# Side-chain changes in a nanobody against NirD

The starting design is a nanobody modelled with all three of its binding loops (CDRs) against NirD, the small subunit of nitrite reductase from Gammaproteobacteria.

Target sequence: MKARTRWDAVCSVADLVPDSGIAVWTEDGPVAVFYLPDRLPALFAISHTDPFSGSNVLARGITGDLKGEPVVASPLYKQHFSLRSGQCLEDETVQVKVYPVLLDDDQIRLEIPVAQAAVAA

Starting nanobody: QVQLVESGGGVVQPGRSLRLSCAASGFTGNSGYMGWYRQAPGKQRELVAYIDPLTGYTRYADSVKGRFTISRDNSKNTMYLQMNSLKPEDTAVYYCARISLSGEEPDYWGQGTQVTVSS

Structure prediction before any mutation:
Amino acid sequence: MKARTRWDAVCSVADLVPDSGIAVWTEDGPVAVFYLPDRLPALFAISHTDPFSGSNVLARGITGDLKGEPVVASPLYKQHFSLRSGQCLEDETVQVKVYPVLLDDDQIRLEIPVAQAAVAA
Amino acid sequence: QVQLVESGGGVVQPGRSLRLSCAASGFTGNSGYMGWYRQAPGKQRELVAYIDPLTGYTRYADSVKGRFTISRDNSKNTMYLQMNSLKPEDTAVYYCARISLSGEEPDYWGQGTQVTVSS
């Protein structure tokens, strides 16, 4: 059975902060939404949770560019995560979840897995 | 409905300037890049420049950097492309386009305006 998803509105375009992230809550957990106006596309979304600390901090990280790759550095341990793939640049075994993001009618939407009701058999 | 209407194309001599305009209407918000693409005969359509209406950030194709300037007048919902020091290789149909902040390619196109640079 293929997992189902939906596009949830999580914030408005007016909530975005240039060259920074904001934290939003979803049914799949906290997500960091980044707005990088010097890139095309400009919007990225990854899990807000730092996988090394377990803390919900990645939206507060410093954004940058490493060898052409858009990244965020965790404010706690300074590891860099690709905003495109979620890959940790310092540790190939670590990756954060990436969420598809779009802008529709001034709303930022994320593609979120749909929880299914349990079926008694 | 979204409409993008270009104007300002024409025939000019090398080294001269043109200013293209793109009037936009029917948008429900101010939430996408506006950009110019061009298509020369026998070539693929290519990005020339875009501008982020929220921050004013601009980006240019390497072939036009220093010669072309994109700008936007938000009060008129109009985008401009100032094209200085025109070269024969700038000859193309120029298209106004809207690119969603979440997208890499335009979701709306204008009809195009011809720019011809020849002596």

Residues are numbered sequentially along each chain, not by an antibody scheme. CDR1 reaches from target Asp105 to the target loop spanning Pro37 to Ala42. CDR2 gathers around target Tyr35 and Pro37, while CDR3 lies against strands carrying target Leu43, Leu102 and Leu103.

All complexes here are computed models, so the binding outcomes are predictions rather than measurements. Each variant is built on, and compared with, the best design so far, called the template.

1. Y33T, in CDR1, raises predicted affinity and enters the template. The tyrosine hydrogen-bonds to the backbone of target Pro37 and Arg39 and rests against Leu40 and Ala42, whereas threonine only grazes Leu40. Binder Asp52 gains contact with target Pro37, so the smaller residue may let CDR2 settle more comfortably.

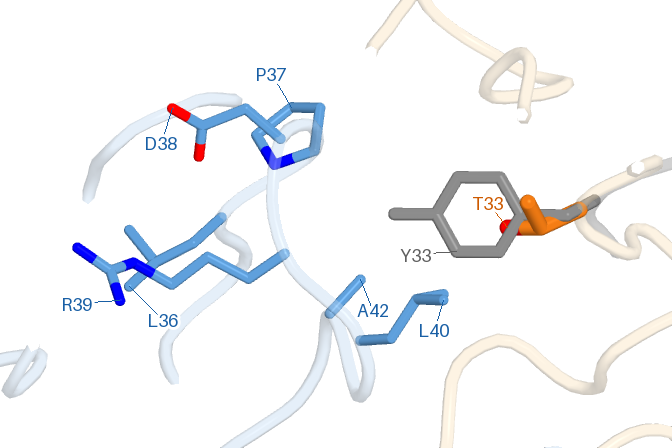
Y33T, with the old side chain gray, the new one orange, and target residues including Pro37, Arg39 and Leu40 blue. Each close-up shows one of several predicted models, with close polar atoms joined by dashes; the text goes by what most predictions agree on, which may be fewer bonds.

2. With D52M, in CDR2, predicted affinity falls sharply. Aspartate hydrogen-bonds to target Tyr35 and touches Pro37, while the methionine variant has no reliable modelled position. Losing that polar link may contribute.

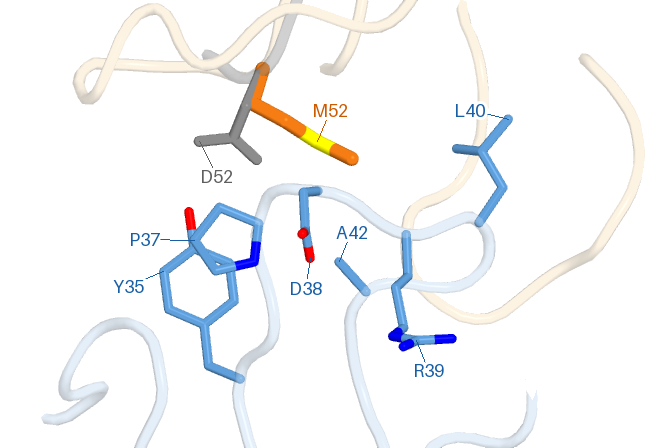
D52M laid onto the template's pose, near target Tyr35 and Pro37.

3. D52L leaves predicted binding about unchanged, and the template keeps aspartate. Leucine trades target Tyr35 and Pro37 for Asp38, and the nanobody shifts. Some CDR2 contacts disappear, but binder Pro53 and Leu54 reach target Pro37, and binder Thr28 bonds to target Asp106. The rearrangement may offset the lost hydrogen bond to Tyr35.

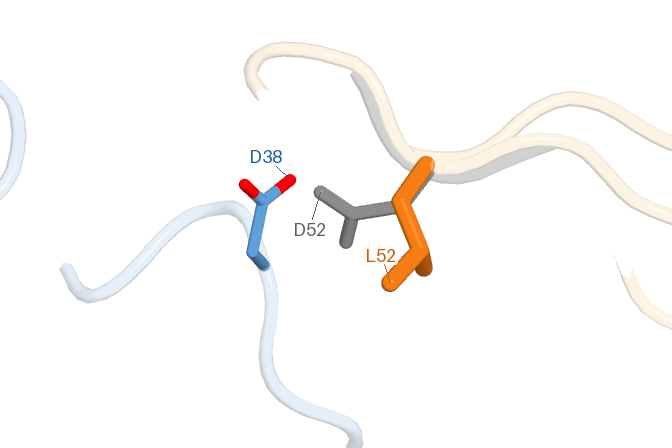
D52L beside target Asp38, with the old binder laid onto the new pose.

4. Y57F in CDR2 and S102M in CDR3 together underperform badly in silico. In the template, Tyr57 meets target Pro37 and Ser102 meets target Leu102. Both changes remove a hydroxyl, but the variant cannot be placed with confidence, and neither can be blamed alone.

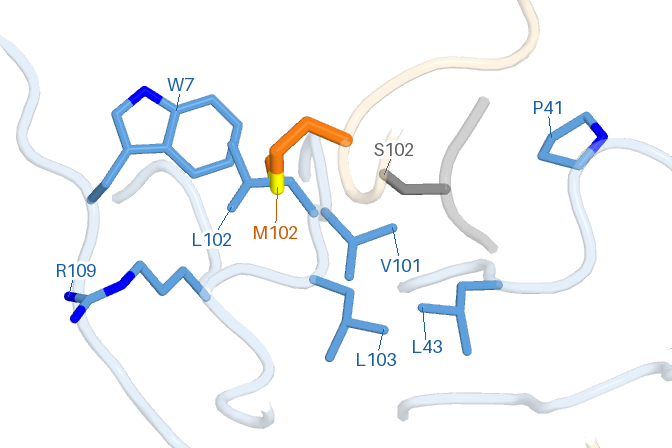
S102M laid onto the template's pose, near target Val101, Leu102 and Leu103.

5. Predicted affinity is far lower with D52I. Isoleucine cannot reproduce aspartate's hydrogen bond to target Tyr35, and no convincing complex emerges. Since leucine is tolerated, shape may matter: isoleucine branches closer to the backbone and might not allow the same shift.

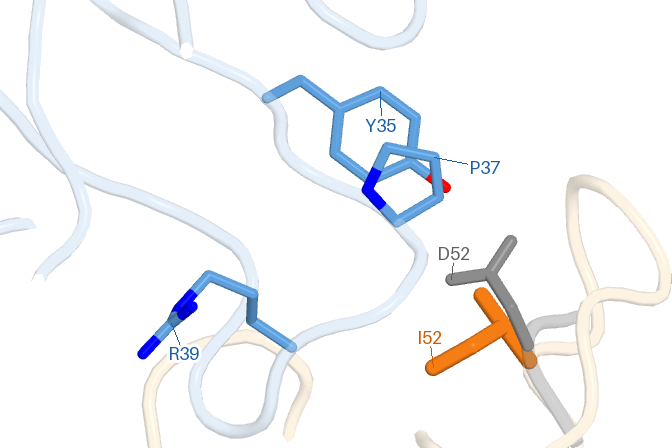
D52I with target Tyr35, Pro37 and Arg39.

6. L54N, in CDR2, is predicted to be very harmful. Leucine lies against target Tyr35, while the asparagine variant's placement is uncertain. A small polar amide is probably a poor substitute for hydrocarbon beside that aromatic ring.

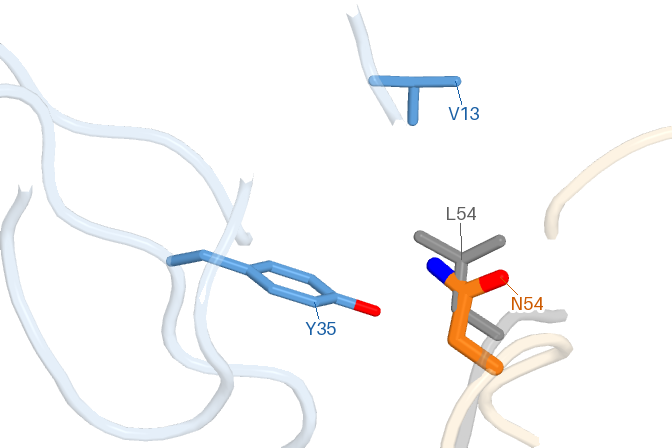
L54N laid onto the template's pose, near target Val13 and Tyr35.

7. Next door, T55N reduces predicted binding. Threonine touches both target Pro18 and Pro37, but asparagine keeps only Pro37. New contacts from binder Leu54 to target Val13 and binder Glu104 to target Leu40 apparently do not compensate. Threonine's methyl group may suit the nonpolar proline rings better.

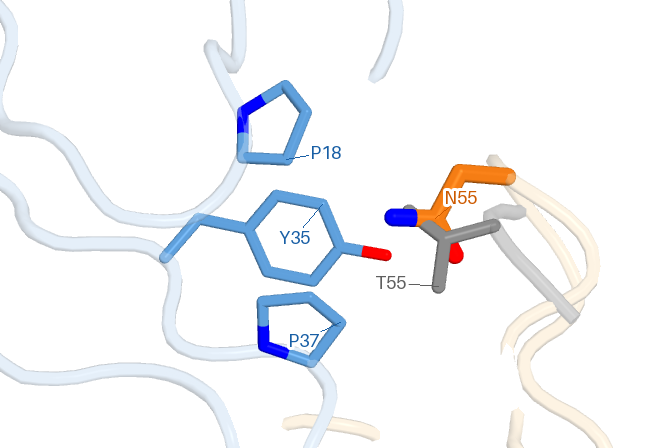
T55N with target Pro18, Tyr35 and Pro37.

8. Predicted affinity rises with S31A, in CDR1, and the change is carried forward. Serine sits against target Leu103, whereas alanine lightly brushes Val13, Leu103 and Asp106. The benefit may come from no longer holding a hydroxyl against a largely hydrophobic patch.

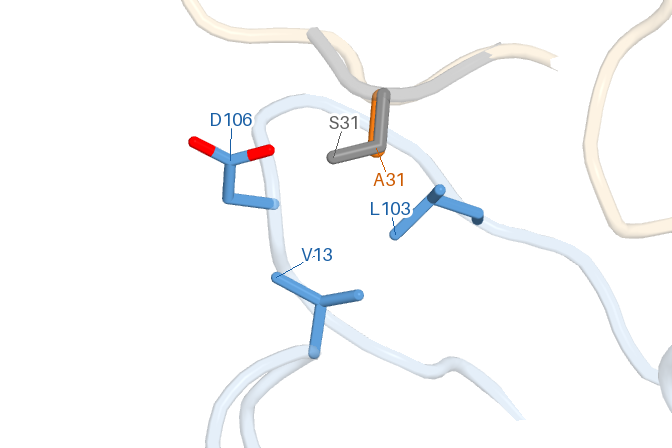
S31A among target Val13, Leu103 and Asp106.

9. Y50T, in CDR2, is predicted to be harmless but is not adopted. Tyrosine bonds to the backbone of target Asp38 and covers Leu40, which threonine scarcely reaches. Binder Thr33 now leans on that leucine, perhaps making up the difference.

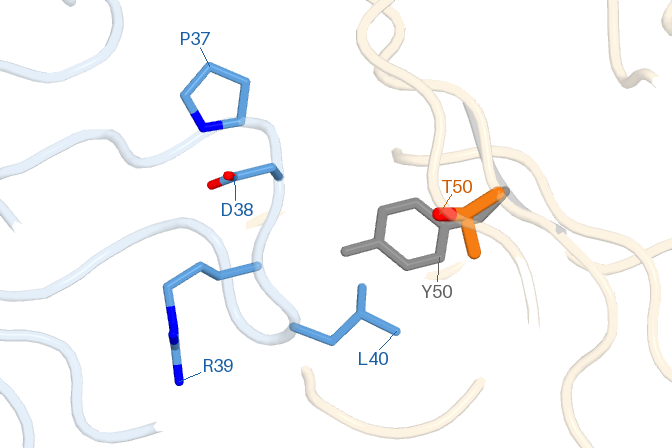
Y50T beside the target loop from Pro37 to Leu40.

10. P53L, also in CDR2, greatly improves predicted binding and joins the template. Neither residue holds a consistent contact with the target, so the effect looks indirect. Binder Thr28 gains a hydrogen bond to target Asp105, while binder Thr33 and Tyr57 pick up target Leu40 and Asp19, respectively. Removing proline's backbone constraint may help the loops seat themselves.

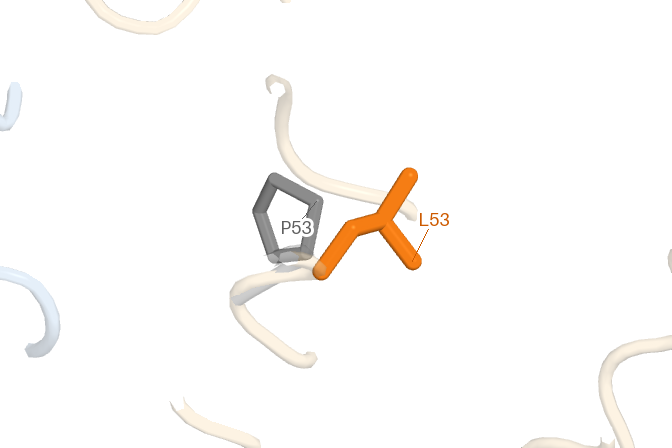
P53L, with no target residue close enough to be drawn.

11. T55W lowers predicted affinity. Threonine in this template touches target Pro18, Tyr35 and Pro37. Tryptophan loses Pro37, and binder Tyr57 parts from target Asp19. As with asparagine, only one proline stays in contact, suggesting that threonine's value lies in fitting between them.

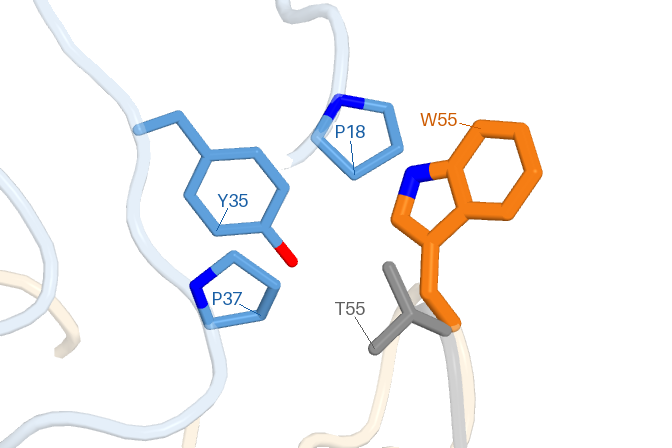
T55W with target Pro18, Tyr35 and Pro37.

12. E104W, in CDR3, underperforms by a wide margin in silico. Glutamate rests on target Pro41, and the tryptophan variant yields no dependable arrangement. Added bulk or lost charge could be responsible, but the contacts cannot say which.

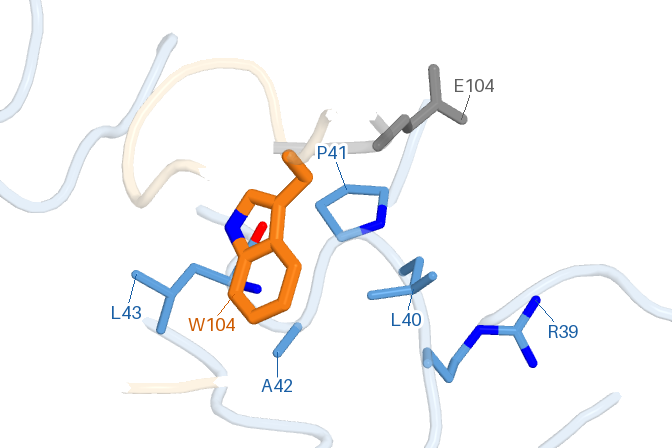
E104W laid onto the template's pose, near target Leu40 and Pro41.

13. Predicted affinity falls steeply with D52N. Asparagine keeps the contact with target Pro37 but loses both the packing and the hydrogen bond at Tyr35. Binder Ala31 also loses target Val13, and binder Tyr50 loses target Asp38 and Arg39. Because the two side chains are similar in size, the carboxylate, a stronger hydrogen-bond acceptor, probably matters in this pose.

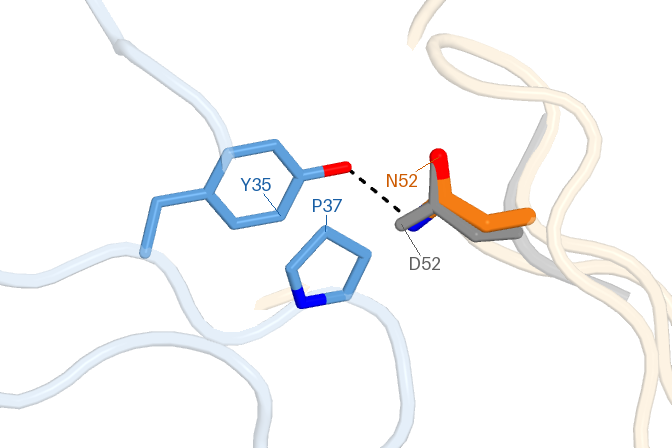
D52N with target Tyr35 and Pro37.

14. Pairing D52T with S100F in CDR3 leaves predicted binding much reduced. The template's Asp52 bonds to target Tyr35, while its Ser100 only skims target Leu103. The variant has no trustworthy pose. Losing aspartate is a plausible cause, though its effect cannot be separated from the phenylalanine's.

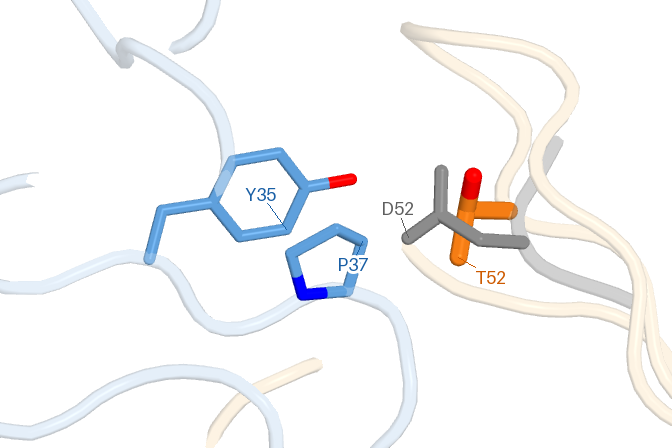
D52T with target Tyr35 and Pro37.

15. L54M makes little difference to predicted affinity, so leucine stays. Methionine preserves the contact with target Tyr35 and adds Val13, while binder Thr28 loses its bond to target Asp105. Taken with L54N, this suggests that hydrophobic character matters more here than exact shape.

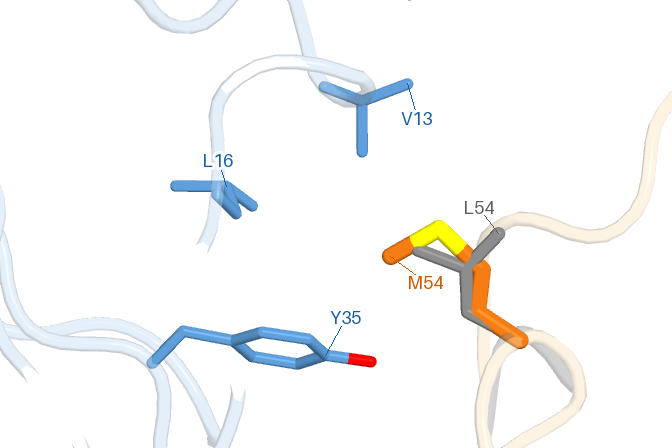
L54M with target Val13, Leu16 and Tyr35.

16. G29S in CDR1 and G103Y in CDR3 together outperform the template in silico, and both are kept. Each glycine makes only glancing contact with the target. Serine now hydrogen-bonds to target Asp106, tyrosine lies against target Leu102, and binder Glu104 gains target Leu40. The polar link, the added packing or both could account for the gain.

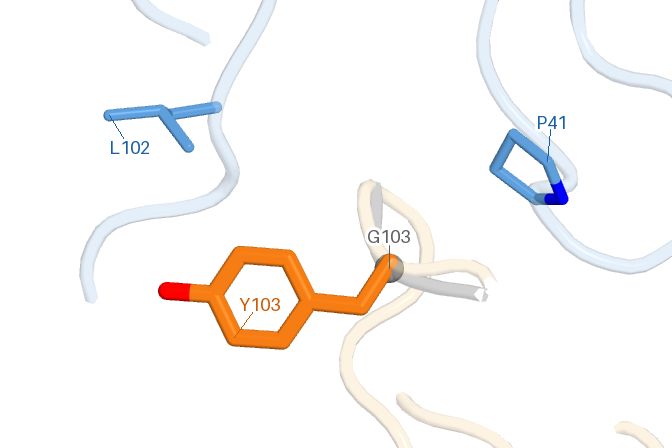
G103Y with target Pro41 and Leu102.

17. With T28M and S29R, both in CDR1, predicted affinity is far lower. Threonine and serine hydrogen-bond to target Asp105 and Asp106, respectively, and neither replacement keeps a lasting contact. Short hydroxyl side chains seem to fit this acidic loop better, despite arginine's complementary charge, although neither change is tested alone.

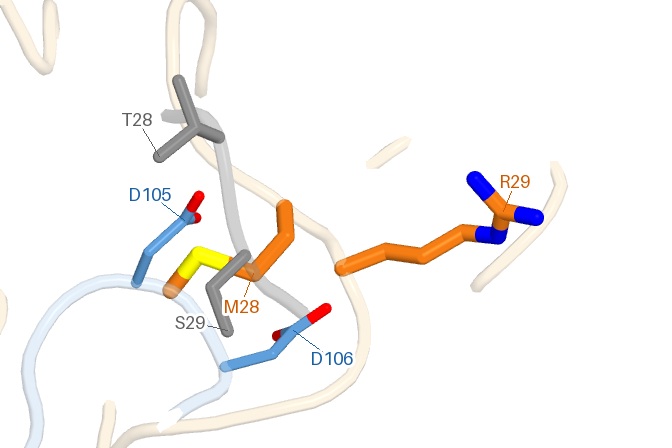
T28M and S29R near target Asp105 and Asp106, with the old binder laid onto the new pose.

18. L101N, in CDR3, is predicted to be severely harmful. Leucine nestles among target Tyr35, Ala42, Leu43 and Leu103, and its backbone hydrogen-bonds to those of Ala42 and Leu43. With asparagine, no credible docking is found. Burying an amide in this hydrophobic pocket is probably costly and may unsettle the backbone pairing too.

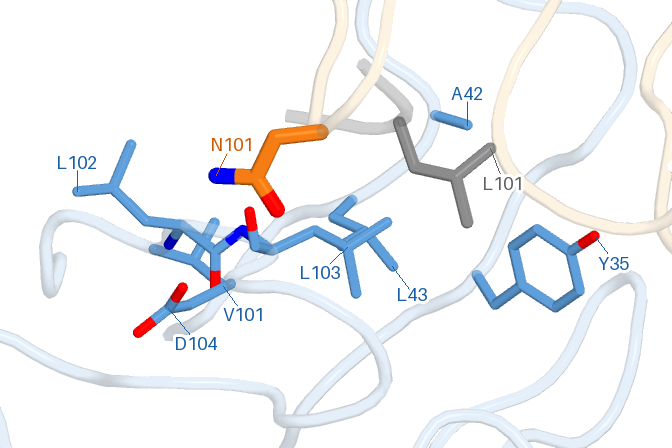
L101N laid onto the template's pose, among target Tyr35, Ala42, Leu43 and Leu103.

The best design overall is variant 16, which carries G29S, S31A, Y33T, P53L and G103Y. Its predicted affinity is far higher than the starting design's, and its interface is modelled with confidence.

Final nanobody: QVQLVESGGGVVQPGRSLRLSCAASGFTSNAGTMGWYRQAPGKQRELVAYIDLLTGYTRYADSVKGRFTISRDNSKNTMYLQMNSLKPEDTAVYYCARISLSYEEPDYWGQGTQVTVSS

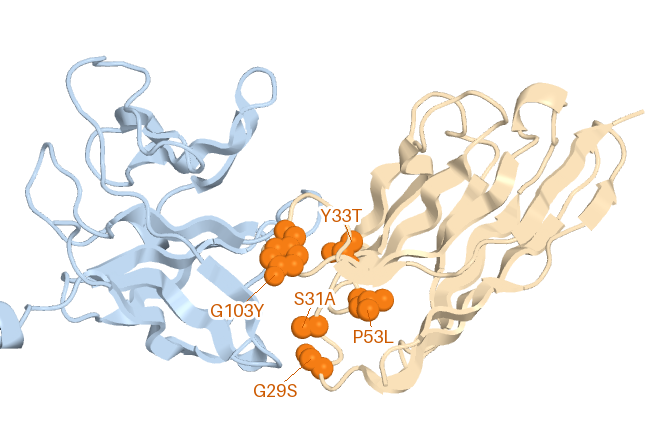
The final complex, with the target pale blue, the binder pale orange and side chains that differ from the start as orange spheres.

Against NirD, the predictions favor a hydrophobic center flanked by well-placed hydrogen bonds. In CDR3, that means Leu101 in the pocket beside target Tyr35 and Leu43, binder Ser102 and Tyr103 along target Leu102, and binder Glu104 over target Leu40 and Pro41. In CDR2, they favor Asp52 bonded to target Tyr35, leucine over proline at 53, a hydrophobic residue at 54 and compact Thr55 between the target's prolines. Binder Tyr50, Tyr57 and Arg59 add hydrogen bonds around target Asp19 and Asp38, though Tyr50 appears replaceable. CDR1 does best with small residues: hydroxyls at 28 and 29 facing the acidic loop, alanine at 31 and threonine at 33.

The predictions argue against a polar amide at binder position 54 or 101, tryptophan at 55 or 104, and long side chains at 28 and 29 together. They also discourage replacing binder Asp52, where only leucine breaks even, and does so in a shifted pose.